# Dressing a Hydrolase Surface: One Binder, Residue by Residue

## The surface to be covered

The patch that this binder covers on its target, a dienelactone hydrolase domain-containing protein, is mixed. Aromatic side chains form a greasy hollow, histidines line one side, and arginines offer positive charge. The binder is a small protein of four helices. Its structures and its binding outcomes alike are computer estimates, and no experiment has checked them.

Target sequence: MATTRLEFSSENPLGSSCPGYVSKPLSGTPTPMGVVVLQEWWGVNEQIKNKGIKIANDLNATTIVPDLYRGKVAIDREQAGHLMHGLDWPGAIQDILGAAKYLRNEMGCKKVGVTGFCMGGALTLAVASTQDGSESSLINAASCFYGIPQMDVSKIKIPVIAHFGELDDAVGFSDIESAKKLQKSWSENGVNGTVYLYPGVGHAFTNDKRPEAYNEEACSLAMQRTFDFFRQHLL

Starting binder, the first reference: NLRDADADSEDGEDAFEYFAWILAGGGRSFEERAELVYKQEGIEPTPEELERLARLLAELQAEEEAGETSYDEMFRRFLELLRQ

A model of the two together, with the target as the first chain:
Amino acid sequence: MATTRLEFSSENPLGSSCPGYVSKPLSGTPTPMGVVVLQEWWGVNEQIKNKGIKIANDLNATTIVPDLYRGKVAIDREQAGHLMHGLDWPGAIQDILGAAKYLRNEMGCKKVGVTGFCMGGALTLAVASTQDGSESSLINAASCFYGIPQMDVSKIKIPVIAHFGELDDAVGFSDIESAKKLQKSWSENGVNGTVYLYPGVGHAFTNDKRPEAYNEEACSLAMQRTFDFFRQHLL
Amino acid sequence: NLRDADADSEDGEDAFEYFAWILAGGGRSFEERAELVYKQEGIEPTPEELERLARLLAELQAEEEAGETSYDEMFRRFLELLRQ
């Protein structure tokens, strides 16, 4: 199953057109659920495109992977570092919102979730923080994997979940202490938010192209929790 | 720990990624970023050690934004400081 590459309109001041990769389920008519799926610091590679395809099939949803690097894909950590450093976060948020708007207006989606991994996890929480929680919100639920942005995410107004490995030691980004503080802040501010901790695994435990990081059991549980959460809030 | 990472192993790749995240910075001051690094190391730094790392991070960020250096070179300089 291949994705469909297209371009959608974005309010990003650095570029009003953004590439995206759309996937629909293999069988039947998809539900009106849309999901925006966000890249890691590598760019939109085969791994994240495959996640878009799998999510579309498992949820019977339409997914889009916005290409936040506009065609650039890092082949080594040097390039990944430069690309991540150069990312304009306000612009990337506009690209994500543009992708959600595309799903609504062009793909017939009624409610849209966002999910992302590492850098995309942090962007998931960043974009969720911009939503007012009303029926006019472009993003209606968020599922973050192992990334916390360097901004205030304590007052998210849409349902949110986040997943962290207990052995993740990226202090200030995805470590267990940061994850616990996040849950505490959500509880104290009345956020409809749940942080899940996964024993025995570290960073990037859903990336099956990294066998030393990947954990099938934790990945399957986190994905199942995400799917149940999106079914609850986006149907 | 970052200072114990083998640059050519998986530990080195994770340490490199963390370094890249720290250097990207977001809204944190260089001192705040240096504090995170020492917390990651499990080390209580002296004020002089903290200031030295904060200064290096500022220099590296300026070099990156000017397009004047490679990430691998910046990472090596970062690790060398932590191993002192």

## Helix 1 and the arginines

Q: The first mutant puts aspartate in place of Gly12 and phenylalanine in place of Glu17. Gly12, in a loop, only grazes the target's Arg77, while Glu17, on helix 1, lies against the target's Trp41. What happens?

A: Predicted binding is stronger, and this mutant becomes the reference. Phe17 now touches the target's Trp41, Met84, Cys118 and Phe173, while Asp12 finds no steady partner. An aromatic side chain probably suits this greasy hollow better than a charged one.

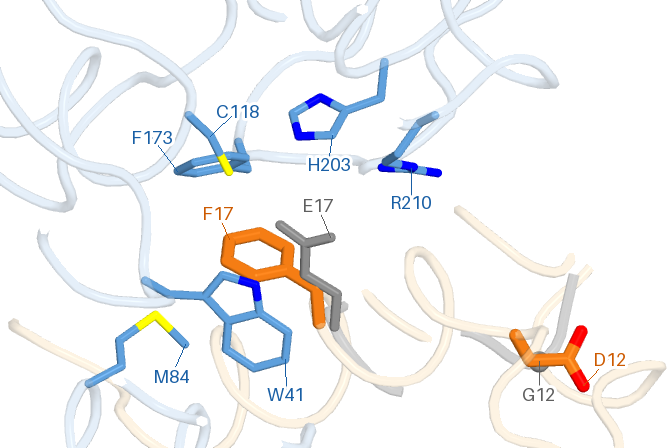
Phenylalanine in place of Glu17 and aspartate in place of Gly12, with the old side chains in gray, the new in orange and target residues including Trp41, Met84, Cys118 and Phe173 in blue. In every panel, a dashed line is a polar contact in that particular model; the discussion ignores those that don't recur across predictions.

Q: Now take serine in place of Asp14 and alanine in place of Phe75. Asp14, on helix 1, forms a salt bridge with the target's Arg210; Phe75, on helix 4, has only a marginal contact with Arg77. Can the binder spare them?

A: By the model, this mutant is far less likely to bind, so the reference stays. Ser14 makes only slight contact with Arg210, and Ala75 makes none that lasts. The neighbouring Glu13 loses Arg210 too. The missing negative charge at position 14 is a likely cause, though the two mutations were not separated.

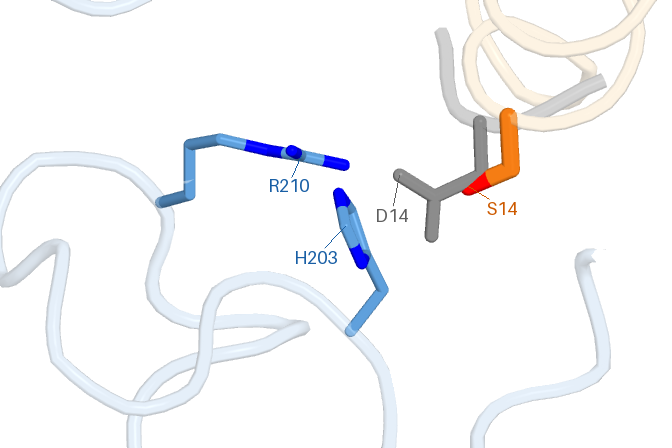
Serine in place of Asp14, near the target's His203 and Arg210.

Q: Three mutations come next: proline in place of Ala7, arginine in place of Gly26, and glutamate in place of Asp72. Ala7 holds the target's Arg77 through a backbone hydrogen bond, and Gly26 hardly meets Gln150. Asp72, on helix 4, has a salt bridge with Arg77 and a backbone hydrogen bond to Glu78. Better or worse?

A: This mutant scores above the reference and replaces it. Pro7 keeps its backbone bond, Arg26 gains a hydrogen bond to the target's His85, and Glu72 keeps both its bonds while adding contact with Arg77 and Glu78. Glutamate's extra length, with the charge unchanged, may help.

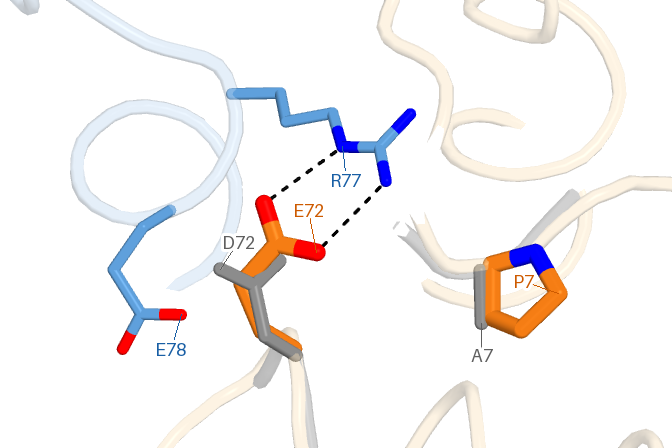
Glutamate in place of Asp72 and proline in place of Ala7, beside the target's Arg77 and Glu78.

## The histidine side and its neighbours

Q: What if glutamine stands in place of Asp14, serine in place of Gln40, and arginine in place of Glu64? Asp14 pairs with the target's Arg210. Gln40, on helix 2, hydrogen-bonds to the backbone of Asp169 and Val171, and Glu64, on helix 3, bonds to His82 and rests on His82 and His85.

A: Predicted binding is weaker; the reference stands. Gln14 turns to the target's Asp169 and His203, Ser40 keeps only its contact with Val171, and Arg64 keeps only the bond to His82. Neutral glutamine cannot replace the salt bridge, which may be part of the cost.

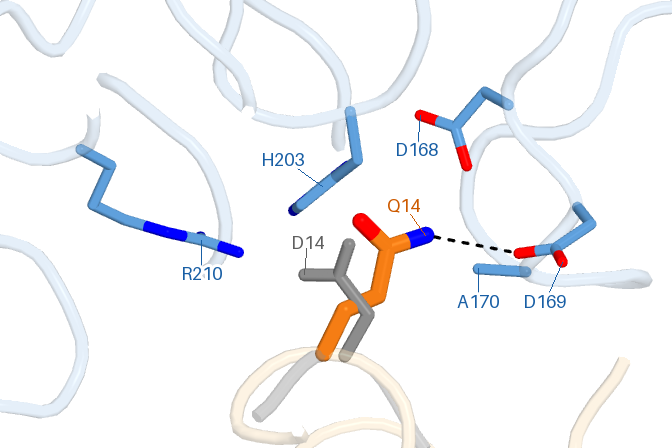
Glutamine in place of Asp14, with the target's Asp169, His203 and Arg210 among the residues drawn.

Q: Does helix 3 notice arginine in place of Glu59 and aspartate in place of Glu65? Glu59 has no steady target contact; Glu65 hydrogen-bonds to the target's His85.

A: Hardly. The mutant scores level with the reference, which is kept. Asp65 preserves the bond to His85, and Arg59 is as idle as its predecessor. Retaining the acid at position 65 probably explains the small effect.

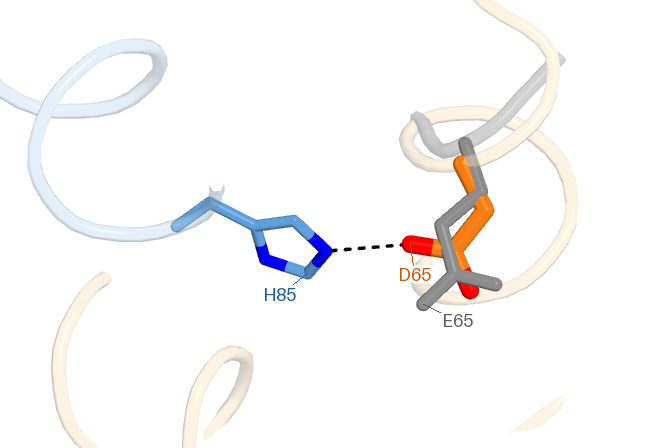
Aspartate in place of Glu65, facing the target's His85.

Q: Consider methionine in place of Phe16, proline in place of Ala20, and methionine in place of Glu64. On helix 1, Phe16 covers the target's Trp41 and Arg77, and Ala20 lightly brushes Trp41, Gly81 and Met84. Glu64 bonds to His82 and lies against His82 and His85. Is this a fair trade?

A: The model puts it far below the reference, which remains. Met16 keeps Arg77 but loses Trp41. Pro20 rests on Gly81 and Met84, and Met64 still covers both histidines without the hydrogen bond. Losing an aromatic ring beside Trp41 may hurt, but three mutations share the result.

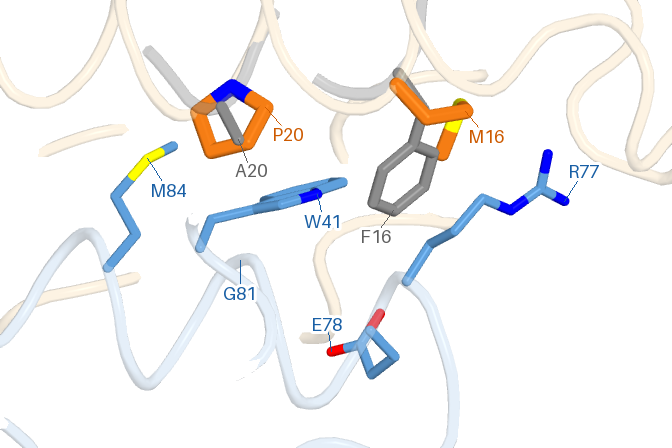
Proline in place of Ala20 and methionine in place of Phe16, near the target's Trp41, Arg77, Gly81 and Met84.

Q: Four mutations now: aspartate in place of Glu13, asparagine in place of Ile22, methionine in place of Ala24, and lysine in place of Glu65. Glu13 has a salt bridge with the target's Arg210, Ile22 no steady contact, Ala24 a contact with His85, and Glu65 a hydrogen bond to His85. Which way does it go?

A: This mutant is much less likely to bind, by the model, and the reference holds. Asp13 pairs with Arg77 instead and meets Trp42. Met24 adds Met84 to His85, while Asn22 and Lys65 have no steady contact. Aspartate's shorter side chain may explain the loss of Arg210, but not necessarily the whole drop.

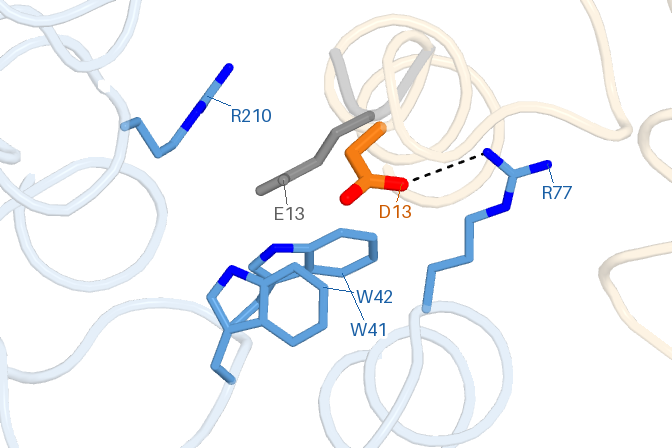
Aspartate in place of Glu13, among the target's Trp41, Trp42, Arg77 and Arg210.

Q: Suppose valine sits in place of Glu13 and proline in place of Gln40. Glu13 pairs with the target's Arg210; Gln40 bonds to the backbone of Asp169 and Val171. Are those polar links needed?

A: Predicted binding is weaker without them, and the reference is unchanged. Val13 lies against the target's Trp42, and Pro40 retains only Val171. An uncharged valine cannot form the salt bridge, a plausible part of the loss.

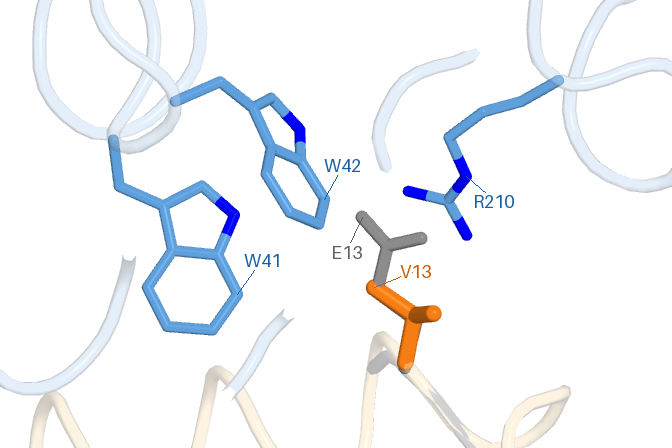
Valine in place of Glu13, near the target's Trp41, Trp42 and Arg210.

Q: How about methionine in place of Arg26 and leucine in place of Phe75? Arg26, in the loop after helix 1, hydrogen-bonds to the target's His85, and Phe75 makes slight contact with Arg77.

A: The mutant scores below the reference and is set aside. Met26 covers the target's Trp89 and Gln150 but gives up the bond to His85, and Leu75 has no steady contact. With contacts both won and lost, the reason stays open.

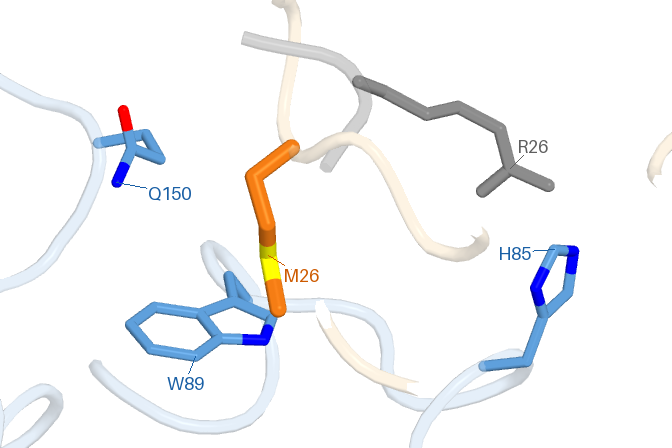
Methionine in place of Arg26, with the target's His85, Trp89 and Gln150.

## The greasy hollow and the valine ledge

Q: Can histidine in place of Trp21, tryptophan in place of Lys39, glutamate in place of Gln40 and serine in place of Glu64 work together? Trp21, on helix 1, spreads over the target's Met84, Trp89, Gln150 and Phe173. Lys39 touches Val171, Gln40 bonds to the backbone of Asp169 and Val171, and Glu64 engages His82 and His85.

A: Predicted binding is far weaker, so the reference survives. His21 reaches only Phe173. Trp39 meets Val171 and Glu177, Glu40 sits near the like charge of Asp169, and Ser64 has no steady contact. The smaller ring at position 21 probably covers too little, though four mutations are mixed here.

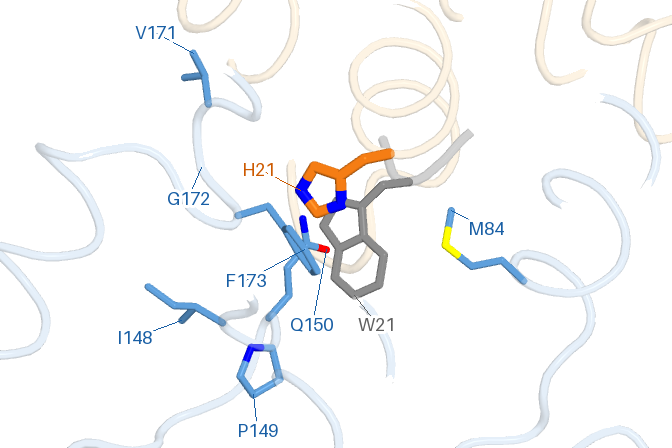
Histidine in place of Trp21, with the target's Met84, Gln150 and Phe173 among the residues drawn.

Q: Next, lysine in place of Leu36 and arginine in place of Ser70. Leu36, on helix 2, leans on the target's Val171; Ser70, in a loop, just meets Glu78 and His82. Does added charge help?

A: The model rates this mutant far below the reference, which stays. Lys36 has only faint contact with Val171 and Gly172, while Arg70 rests on Glu78. A charged side chain is likely a poor match for the greasy valine.

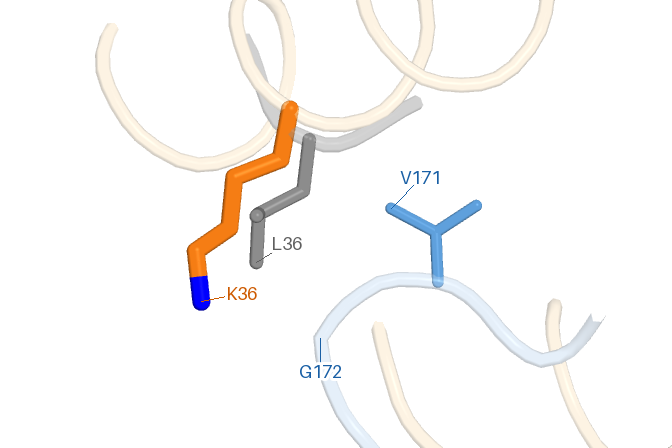
Lysine in place of Leu36, beside the target's Val171 and Gly172.

Q: Isoleucine stands in place of both Phe17 and Leu36, glutamine in place of Glu65, and phenylalanine in place of Tyr71. Phe17 fills the hollow of Trp41, Met84, Cys118 and Phe173, Leu36 touches Val171, and Glu65 bonds to His85. Tyr71, on helix 4, covers Glu78, Gly81, His82 and His85, with a hydrogen bond to His85 and a backbone one to Glu78. Are these gentle swaps?

A: Not by the model: the mutant is far less likely to bind, and the reference remains. Ile17 keeps only the target's Trp41 and Phe173. Ile36 and Gln65 have no steady contact, and Phe71 loses the bond to His85 but keeps the backbone one. Isoleucine, smaller and not aromatic, may fill the hollow less well.

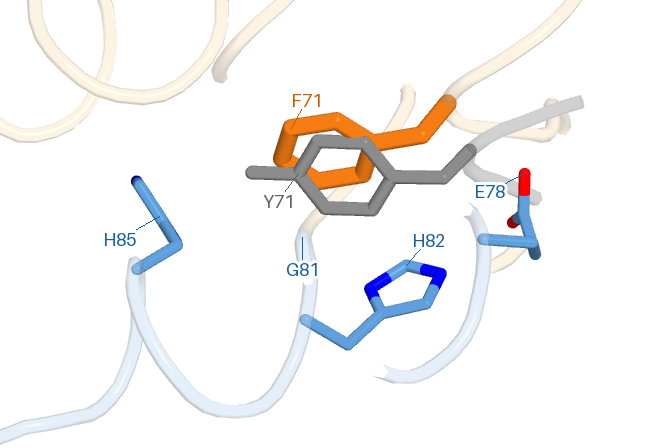
Phenylalanine in place of Tyr71, near the target's Glu78, Gly81, His82 and His85.

Q: What follows from asparagine in place of Trp21, leucine in place of Ala24, aspartate in place of Glu65, and tyrosine in place of Phe75? Trp21 covers the target's Met84, Trp89, Gln150 and Phe173. Ala24 touches His85, Glu65 bonds to it, and Phe75 skims Arg77.

A: Weaker predicted binding follows, and the reference is retained. Asn21 has only light contact with Met84 and Phe173. Leu24 gains Met84, Asp65 has no steady contact this time, and Tyr75 still skims Arg77. Asparagine is small and polar, probably a poor stand-in for tryptophan here.

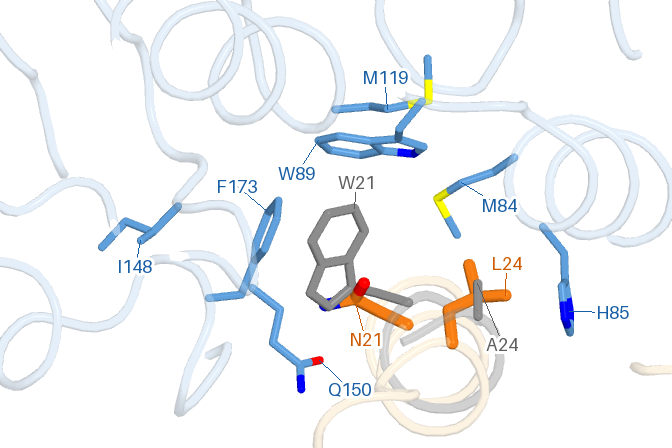
Asparagine in place of Trp21 and leucine in place of Ala24, with the target's Met84, His85, Gln150 and Phe173 among the residues drawn.

## Loops, helix 4 and the hollow again

Q: Try aspartate in place of Ser9, methionine in place of Arg28, lysine in place of Arg33, and lysine in place of Glu64. Ser9 holds the target's Arg77 by its backbone. Arg28 bonds to Gln150 and to the backbone of Gly172, Arg33 has no steady contact, and Glu64 engages His82 and His85. What is the verdict?

A: This mutant scores above the reference and takes its place. Asp9 keeps the backbone bond, Met28 keeps contact with Gln150 but loses both hydrogen bonds, and Lys33 stays idle. Lys64 retains all of Glu64's contacts. Negative charge from Asp9 near Arg77 may help, but the contacts do not settle the cause.

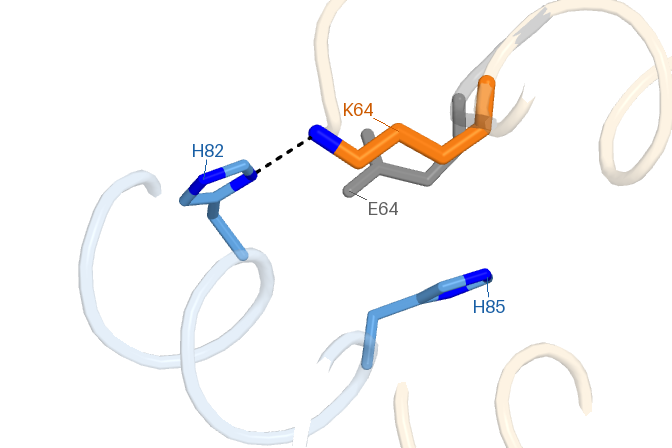
Lysine in place of Glu64, facing the target's His82 and His85.

Q: Would tyrosine in place of Glu10, asparagine in place of Gly25, and arginine in place of Glu72 be accepted? Glu10 and Gly25 have only slight contact, with the target's Arg77 and Gln150 respectively. Glu72 has its salt bridge with Arg77 and a backbone bond to Glu78.

A: The mutant is far less likely to bind, by the model, and the reference stays. The prediction settles on no reliable placement, so the new contacts cannot be read. Arginine at position 72 would set positive charge against Arg77, a possible cause.

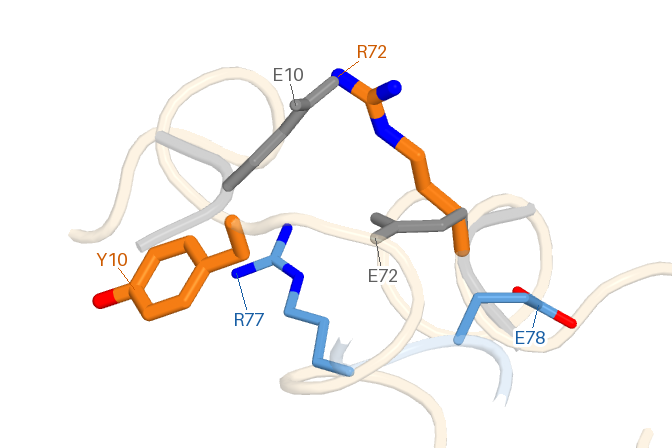
Arginine in place of Glu72 and tyrosine in place of Glu10, laid onto the earlier design's pose beside the target's Arg77 and Glu78.

Q: Now arginine in place of Phe17, isoleucine in place of Met28, serine in place of Leu36, and leucine in place of Tyr71. Phe17 fills the hollow, Met28 touches the target's Gln150, and Leu36 touches Gly172. Tyr71 covers Gly81, His82 and His85, bonds to His85, and holds Glu78 by its backbone. What survives?

A: Little of the predicted binding: the mutant falls far below the reference, which is kept. Arg17 meets the target's Trp41 and His203, close to the like charge of Arg210. Ile28 still touches Gln150, Ser36 has faint contact with Val171, and Leu71 keeps only Gly81 and the backbone bond. Positive charge at position 17 is a likely problem.

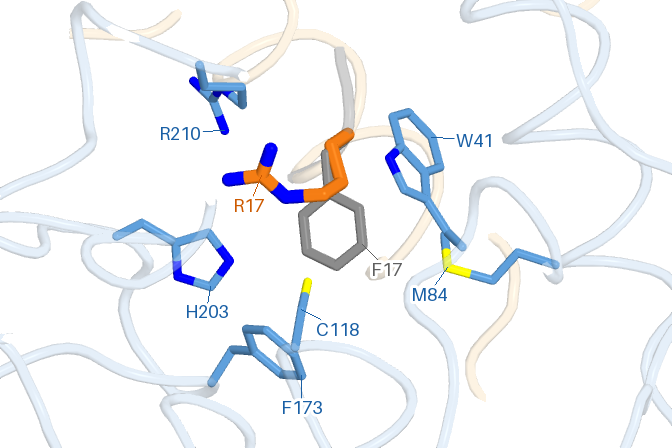
Arginine in place of Phe17, with the target's Trp41, Met84, Cys118, Phe173, His203 and Arg210.

Q: And tyrosine in place of Asp14, asparagine in place of Phe17, and phenylalanine in place of Tyr71? Asp14 pairs with the target's Arg210, Phe17 fills the hollow, and Tyr71 covers Gly81, His82 and His85 with a bond to His85.

A: Predicted binding is weaker, and the reference stands. Tyr14 hydrogen-bonds to the target's Asp169, Asn17 touches only Trp41, and Phe71 keeps its coverage but not the bond to His85. Small, polar asparagine probably leaves the hollow poorly filled.

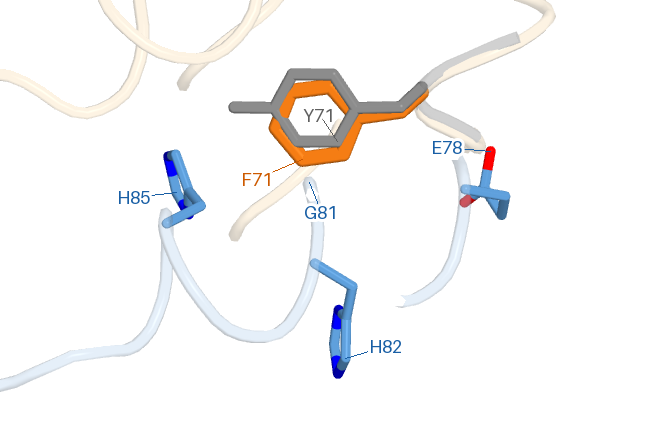
Phenylalanine in place of Tyr71, near the target's Glu78, Gly81, His82 and His85.

## What this surface asks of a binder

The overall best is the mutant with Asp9, Met28, Lys33 and Lys64, built on the earlier gains at positions 7, 12, 17, 26 and 72. Its predicted binding is far stronger than the starting binder's, and its modelled interface is confident. Whether it binds in reality is unknown.

Final binder: NLRDADPDDEDDEDAFFYFAWILAGRGMSFEEKAELVYKQEGIEPTPEELERLARLLAELQAEKEAGETSYEEMFRRFLELLRQ

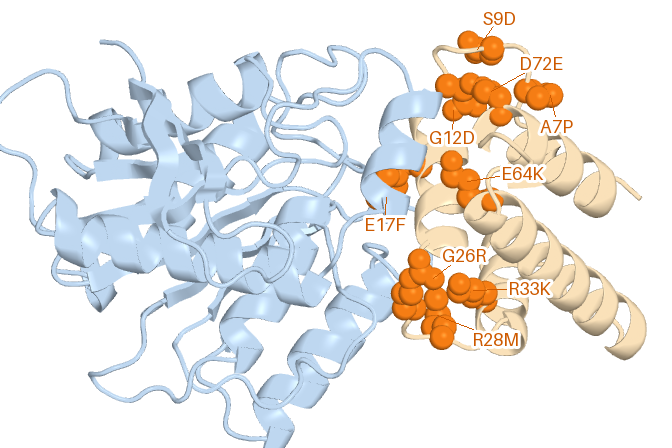
The whole final complex, with the target in pale blue, the binder in pale orange, and side chains that differ from the start as orange spheres.

The predictions favor large aromatics over the greasy hollow: phenylalanine at position 17 and tryptophan at 21. Isoleucine, arginine and asparagine at 17, and histidine and asparagine at 21, all came in weaker mutants. Leucine is favored at 36, where lysine, isoleucine and serine all accompanied large losses.

Opposite the target's arginines, the predictions favor acids: glutamate at 13, aspartate at 14 and glutamate at 72. Glutamine at 40 and tyrosine at 71 also look worth keeping, since every replacement tried there came with weaker predicted binding. Position 64 is less strict: lysine appears in the best design, but arginine, methionine and serine came in weaker mutants.

What to avoid, then, is positive charge facing Arg77 or Arg210, and small or polar side chains in the hollow. Hold these lessons with some doubt, because mutations always came in groups and no position was tested alone.